# Reading a minibinder interface with a DUF2147 protein

The target is a DUF2147 domain-containing protein from Pseudomonadota bacteria. Its binding site combines strands and loops, with both charged and hydrophobic side chains.

Target sequence: MIKFKLPALFLSIAMLAACGQSGSEYVGKWVSTKNEKNTMVIDRNGDGFMVRISETSFLTGKPRNRNFPATLEDGLLHFSVGMGEVTLAVDEATGHLTGGNADYKKQDE

The starting design, a helical minibinder of 87 residues: SEEEEVAEILSLADELEEPFDILLSIIHKAPPSLADNIGKAFRMMNSLSIETKSYLKTKKGGKELIKKLKEAIDLVSYINYEIAKAN

Folding the sequences together gives this model.
Amino acid sequence: MIKFKLPALFLSIAMLAACGQSGSEYVGKWVSTKNEKNTMVIDRNGDGFMVRISETSFLTGKPRNRNFPATLEDGLLHFSVGMGEVTLAVDEATGHLTGGNADYKKQDE
Amino acid sequence: SEEEEVAEILSLADELEEPFDILLSIIHKAPPSLADNIGKAFRMMNSLSIETKSYLKTKKGGKELIKKLKEAIDLVSYINYEIAKAN
């Protein structure tokens, strides 16, 4: 077994997996850097997550709200949109939520 | 009635946006053979944005708009299916 203090980073990784804290970096409210009216709220939902997307409709200009159950796999958050799958990641360098053309900054409460 | 037509157009617009969101997420996987169809879909989406917003203000041209929305849904869905099939 590795020494507690020296491998604290490894214990943090193991504790995240063991404590069910995997994916805690995703939880919260995220605001698009491209349009501040576009938001994602990510919460835990059972063994997975719920992604609640609020955006301005490109076609109508009206608010559009959708909710997607999501799962964490290999550190990435996945959810299905019809026939496609969206994959989200938190960029380690910026702390932004990214995926496809999406770029979201975490909102301070 | 006008109210029913507005509701149908909003419903079709919502139905179209989801497959278009999918297309944006998978477009990097598209084979070159789909380039013309993808270009057409993007041009249709841009024109439909203008036409739908105009319709919501004027309530004019709803029947043609419904037809165009349905055509765009079919085209975008077809493109997504072909991308998935090629991968």
């Amino acid at each position: 077994m590795i020494k507690f203090k020296l491998p604290a980073l490894f214990l943090s990784i193991a504790m995240l997996a063991a404590c069910g804290q995997s994916g805690s970096e995703y939880v919260g409210k995220w605001v698009s850097t491209k349009n501040e009216k576009n938001t994602m709220v990510i919460d835990r939902n059972g063994d997975g997550f719920m992604v609640r997307i609020s955006e301005t409709s490109f076609l109508t200009g009206k608010p559009r709200n959708r909710n997607f159950p999501a799962t964490l796999e290999d550190g990435l958050l996945h959810f299905s949109v019809g026939m496609g799958e969206v994959t989200l990641a938190v960029d380690e360098a910026t702390g932004h939520l990214t995926g496809g053309n999406a770029d979201y900054k975490k909102q301070d409460e | 009635s006008e109210e029913e037509e507005v509701a149908e157009i909003l419903s079709l617009a919502d139905e179209l946006e989801e497959p278009f969101d999918i297309l944006l997420s998978i477009i990097h996987k598209a084979p070159p053979s789909l380039a013309d169809n993808i270009g057409k879909a993007f041009r249709m989406m841009n024109s439909l944005s203008i036409e739908t917003k105009s319709y919501l203000k004027t309530k004019k041209g709803g029947k043609e708009l419904i037809k165009k929305l349905k055509e765009a849904i079919d085209l975008v869905s077809y493109i997504n299916y072909e991308i998935a099939k090629a991968n």

All structures and binding changes here are computed by a model that assesses predicted interfaces, not measured. Each step makes one replacement in the reference, the best binder so far.

## Step 1: K53I

Binder K53, in helix 2, hydrogen-bonds to the target's F58 backbone and touches L59 and T60. True or false: K53I and the reference bind about equally?

Prediction: False; the variant binds worse. Its pose is uncertain, but isoleucine's side chain cannot supply that hydrogen bond, a plausible cost.

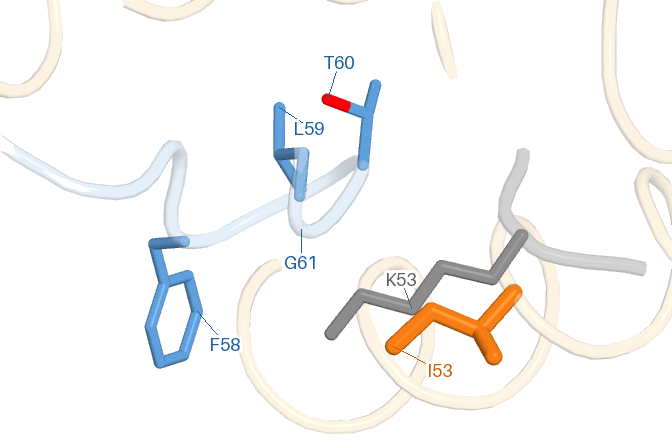
K53I beside target F58, L59 and T60, with the old side chain gray, the new one orange and target residues blue. Only one of the repeated predictions is pictured each time, with dashes for its possible hydrogen bonds; some don't hold up in repeat predictions, and the text doesn't count them.

## Step 2: A13Y

Binder A13, in helix 1, sits against target L59. Does A13Y leave affinity intact?

Prediction: No, affinity drops sharply. No reliable pose emerges, probably because tyrosine's ring overfills a space suited to a methyl group.

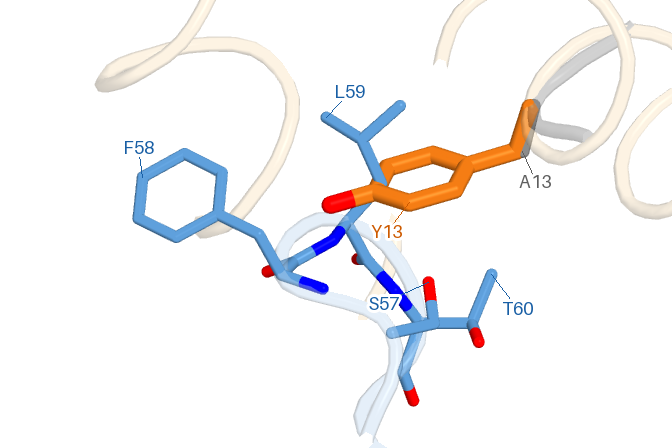
A13Y laid onto the reference pose, near target S57 through T60.

## Step 3: S49E

Binder S49, in helix 2, touches target F58 and L59 and hydrogen-bonds to the F58 backbone. Would S49E compromise the binder's hold?

Prediction: Unlikely; the hold probably stays the same. Glutamate touches only F58. Binder positions 49 and 53 lose their bonds to its backbone, but binder E17 gains one, perhaps compensating.

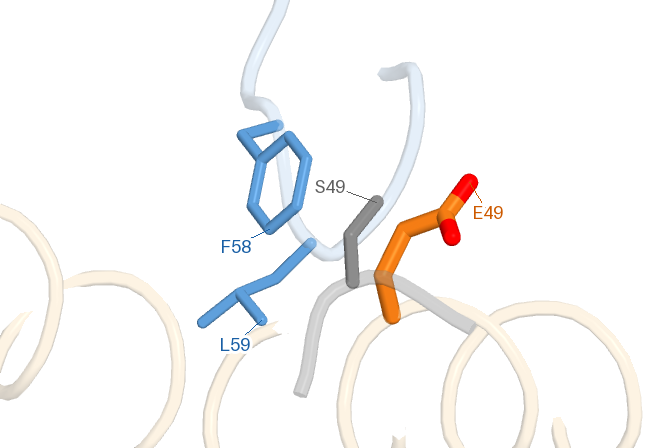
S49E beside target F58 and L59.

## Step 4: N46Q

Binder N46, in helix 2, only grazes target F58. True or false: N46Q and the reference bind about equally?

Prediction: True, about equally. The longer amide remains just as peripheral, which likely explains the tolerance.

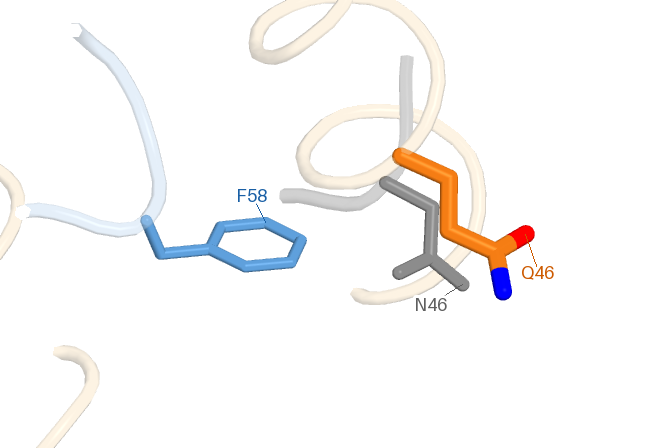
N46Q near target F58.

## Step 5: E18Q

Binder E18, in helix 1, rests against target V81. Does E18Q preserve affinity?

Prediction: Yes, affinity is intact. Glutamine keeps the contact, suggesting that the negative charge is dispensable here.

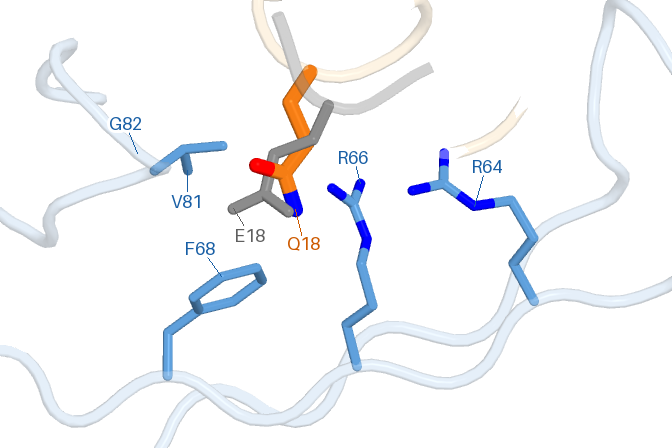
E18Q with target R64, R66 and V81.

## Step 6: T52N

Binder T52, in helix 2, lies against target L59 and T60. Would T52N loosen the hold?

Prediction: Yes, it likely would. The variant cannot be placed reliably. Asparagine is more polar and lacks threonine's methyl group, so it may suit L59 less well.

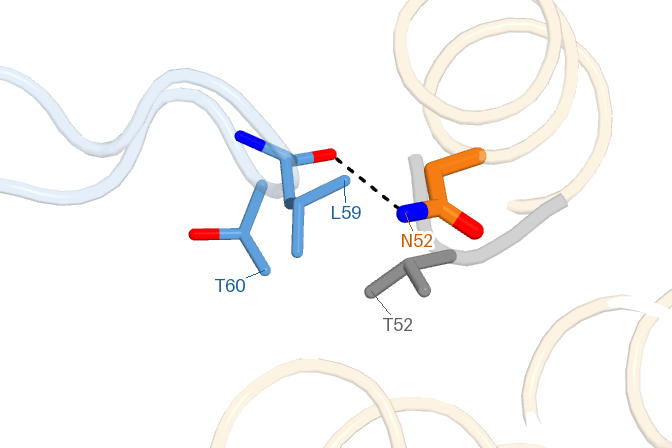
T52N beside target L59 and T60.

## Step 7: S49K

Binder S49 still meets target F58 and L59, bonding to the F58 backbone. True or false: S49K and the reference bind about equally?

Prediction: False; the variant binds worse. Its contacts are uncertain. Since glutamate is tolerated, lysine's positive charge or longer reach is a likelier cause than the missing hydroxyl.

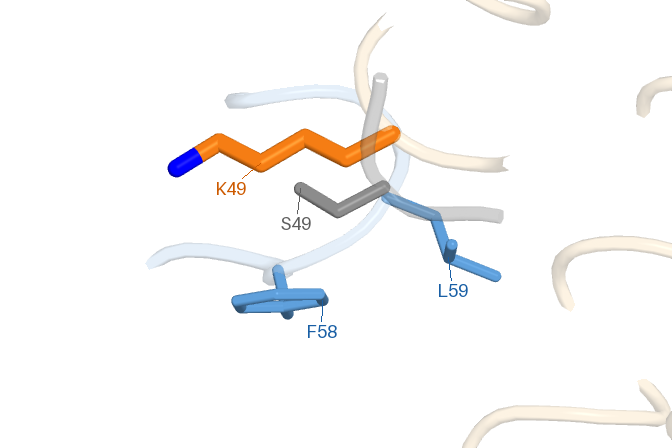
S49K beside target F58 and L59.

## Step 8: D21E

Binder D21, in helix 1, forms salt bridges with target R64 and R66, near the target's negatively charged E55. Does D21E leave affinity intact?

Prediction: Yes, affinity holds. Glutamate stays near E55 and pairs with R64 alone, while binder S49 loses contact with target L59. The R66 bridge appears dispensable.

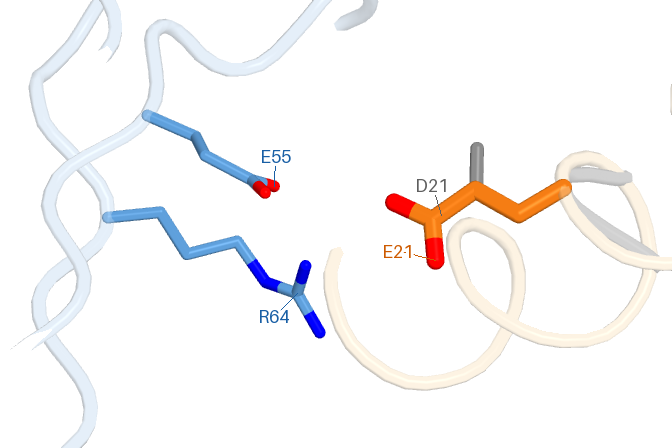
D21E near target E55 and R64, with the old binder laid onto the new pose.

## Step 9: I22L

Binder I22, in helix 1, touches G82 in a target loop. Would I22L compromise the hold?

Prediction: Unlikely; it probably stays the same. Leucine meets target G84 instead, apparently an even trade between glycine contacts.

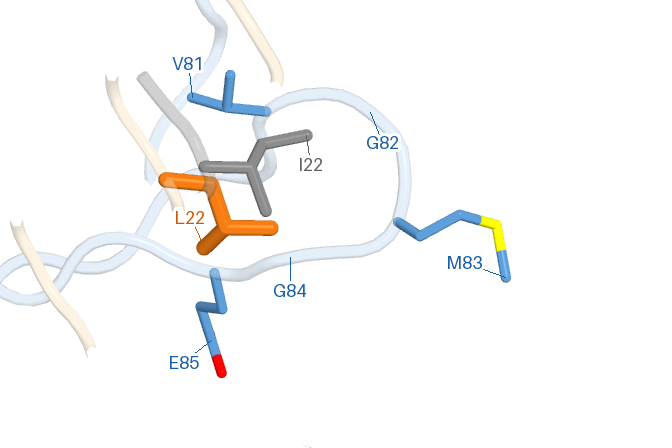
I22L alongside target V81 through E85.

## Step 10: T52G

Binder T52 contacts target L59 and T60. True or false: T52G and the reference bind about equally?

Prediction: False; the variant binds far worse. The model finds no dependable arrangement. Glycine removes the side chain and can destabilize helices, which may explain why it costs more than asparagine.

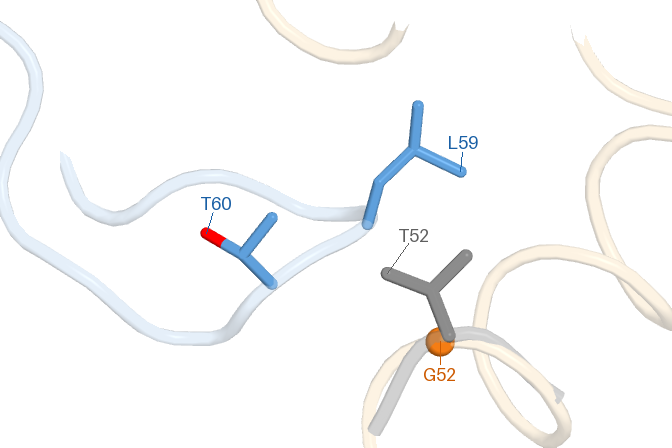
T52G laid onto the reference pose, beside target L59 and T60.

## Step 11: S25V

Binder S25, in helix 1, makes no lasting contact with the target. Does S25V leave affinity unchanged?

Prediction: No, affinity increases greatly, and this variant becomes the reference. Valine meets target G84, E85 and V86, probably burying strand surface that serine leaves open. Binder I26 also reaches target M83, and binder E17 gains a hydrogen bond to the target's F58 backbone.

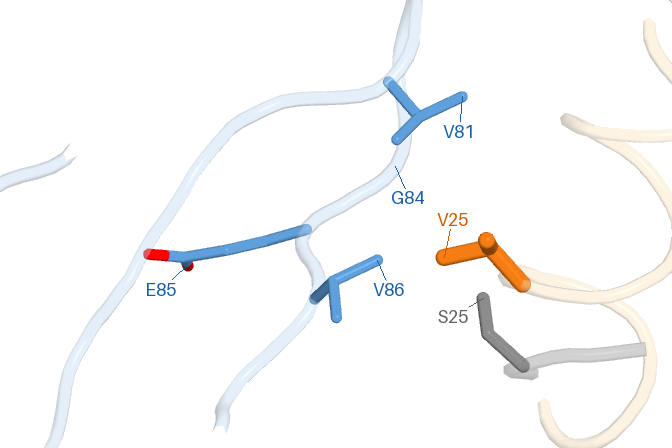
S25V with target V81, G84, E85 and V86.

## Step 12: A84V

Binder A84, in helix 3, just brushes target M83. Would A84V weaken the hold?

Prediction: Unlikely; the hold stays about the same. Valine makes fuller contact with M83, but binder I22 and I26 lose target G82 and M83 respectively, possibly cancelling the gain.

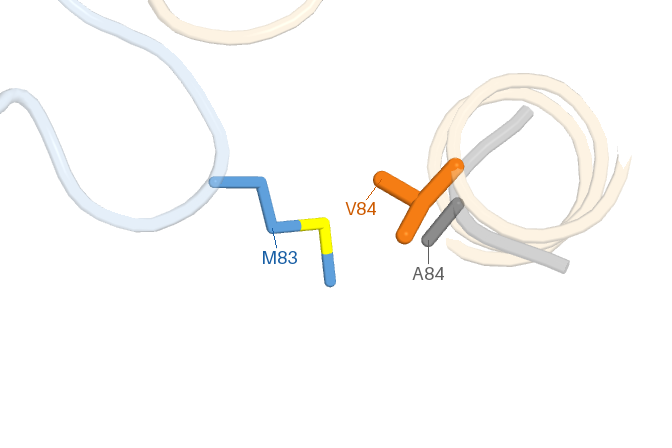
A84V beside target M83.

## Step 13: E17D

Binder E17, in helix 1, touches target S57, L59 and R64, with hydrogen bonds to S57 and the F58 backbone and a salt bridge to R64. True or false: E17D and the reference bind about equally?

Prediction: True, about equally. The shorter aspartate keeps S57 and R64 but gives up F58 and L59, and binder L10 loses target T60. The remaining contacts seem sufficient.

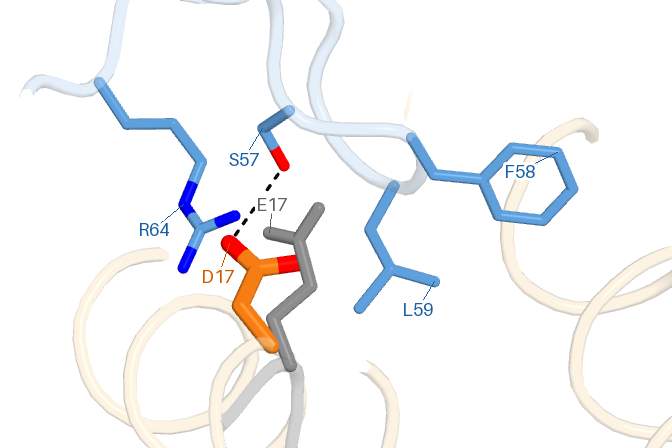
E17D with target S57, F58, L59 and R64.

## Step 14: L16M

Binder L16, in helix 1, leans on target L59. Does L16M preserve affinity?

Prediction: Yes, affinity is intact. Methionine maintains the hydrophobic contact, which seems enough, although binder L10 loses target T60 and binder E17 loses its S57 packing and F58 backbone bond.

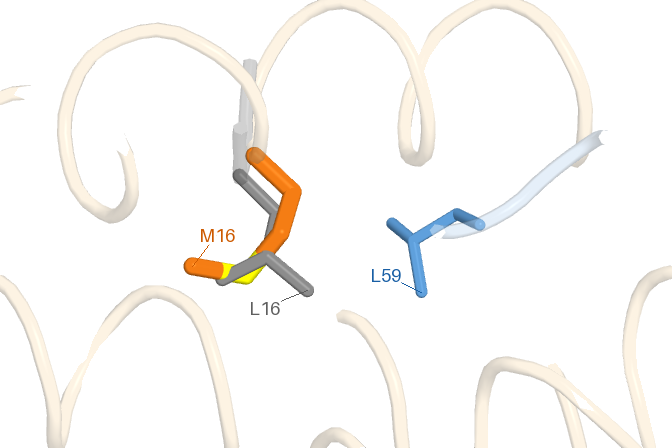
L16M beside target L59.

## Step 15: E17R

Binder E17 pairs with target R64 and also engages S57, F58 and L59. Would E17R compromise the hold?

Prediction: Yes, likely severely. No trustworthy pose results. A long, positive side chain would plausibly repel R64 and crowd its surroundings.

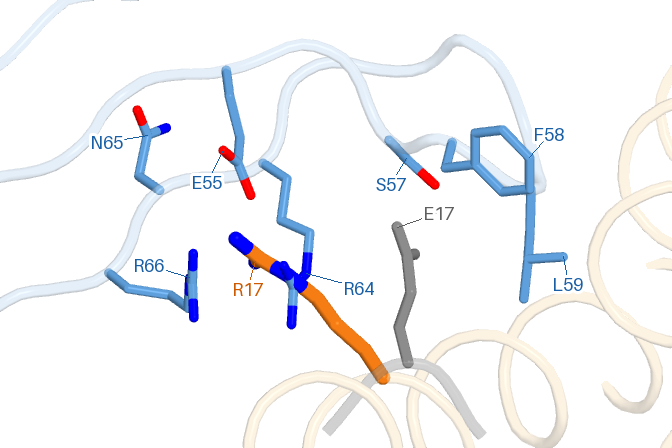
E17R laid onto the reference pose, near target S57, L59, R64 and R66.

## Step 16: E17L

Binder E17 offers hydrogen bonds and a salt bridge while lying against target S57, L59 and R64. True or false: E17L and the reference bind about equally?

Prediction: True, about equally. Leucine loses the polar interactions yet still touches L59 and R64. Hydrophobic contact may substitute for them, suggesting that arginine's penalty goes beyond removing an acid.

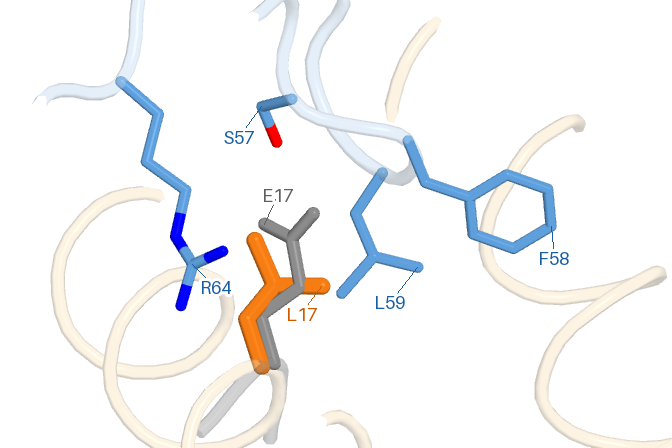
E17L with target S57, F58, L59 and R64.

## Step 17: E8Y

Binder E8, in helix 1, has no consistent partner on the target. Does E8Y leave affinity intact?

Prediction: Yes, it does. Tyrosine finds no partner either, as expected for a position outside the interface.

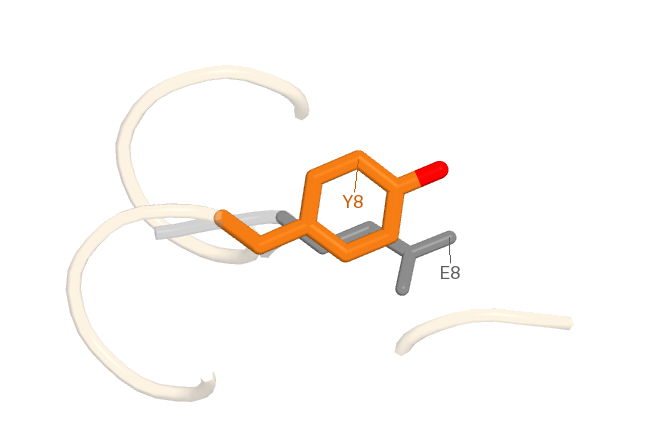
E8Y, with no target residue close enough to draw.

## Step 18: L48F

Binder L48, in helix 2, scarcely reaches target L59. Would L48F loosen the hold?

Prediction: Yes, likely by a lot. Phenylalanine does meet L59, but binder L10 loses target T60 and K62, and binder E17 loses its bond to the target's F58 backbone. The ring may push the loop out of position.

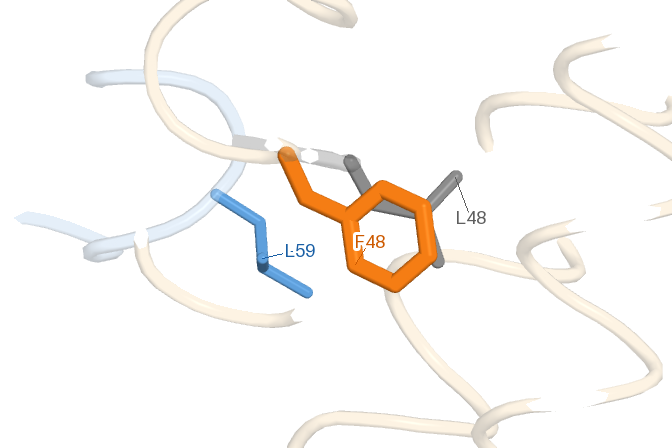
L48F beside target L59.

## Step 19: I22S

Binder I22 now touches target V81 and G82. True or false: I22S and the reference bind about equally?

Prediction: False; the variant binds better and becomes the reference. Serine keeps G82 and hydrogen-bonds to the target's M83 backbone. Neither isoleucine nor leucine can offer that bond, making it a likely contributor. Binder D21 also no longer sits close to target E55, perhaps easing repulsion, while binder L10 loses target T60.

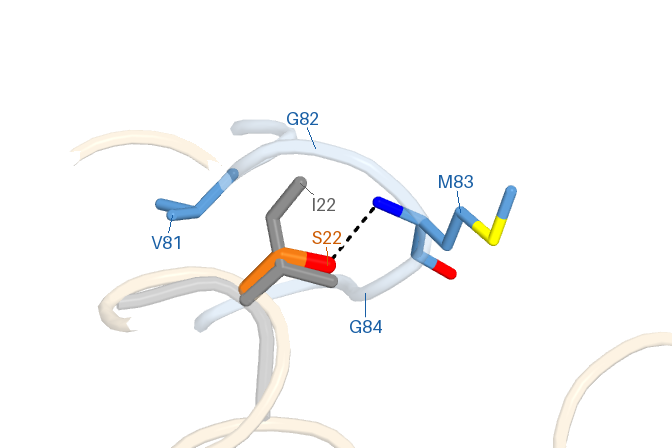
I22S alongside target V81 through G84.

## What the predictions favor

The best design is I22S/S25V, predicted to bind far better than the start.

Final sequence: SEEEEVAEILSLADELEEPFDSLLVIIHKAPPSLADNIGKAFRMMNSLSIETKSYLKTKKGGKELIKKLKEAIDLVSYINYEIAKAN

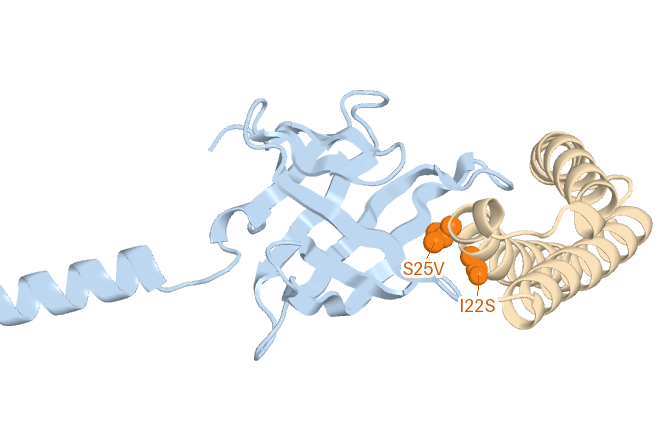
The final complex, with the target pale blue, the binder pale orange and the I22S/S25V side chains as orange spheres.

Along target V81 to V86, the predictions favor a compact hydrophobic residue at binder position 25 and a small hydrogen-bonding one at 22, with binder I26 against target M83.

Around the target's F58 to T60 loop, they favor preserving a close fit: small A13, hydrophobic residues at 16 and 45, threonine at 52 and lysine reaching the backbone from 53. Aromatic bulk at binder position 13 or 48, lysine at 49, asparagine or glycine at 52 and isoleucine at 53 all lower predicted affinity.

Facing target R64, the model accepts either acid at binder position 21, and an acid or leucine at 17. Individual salt bridges appear expendable there, but arginine at 17 is strongly disfavored.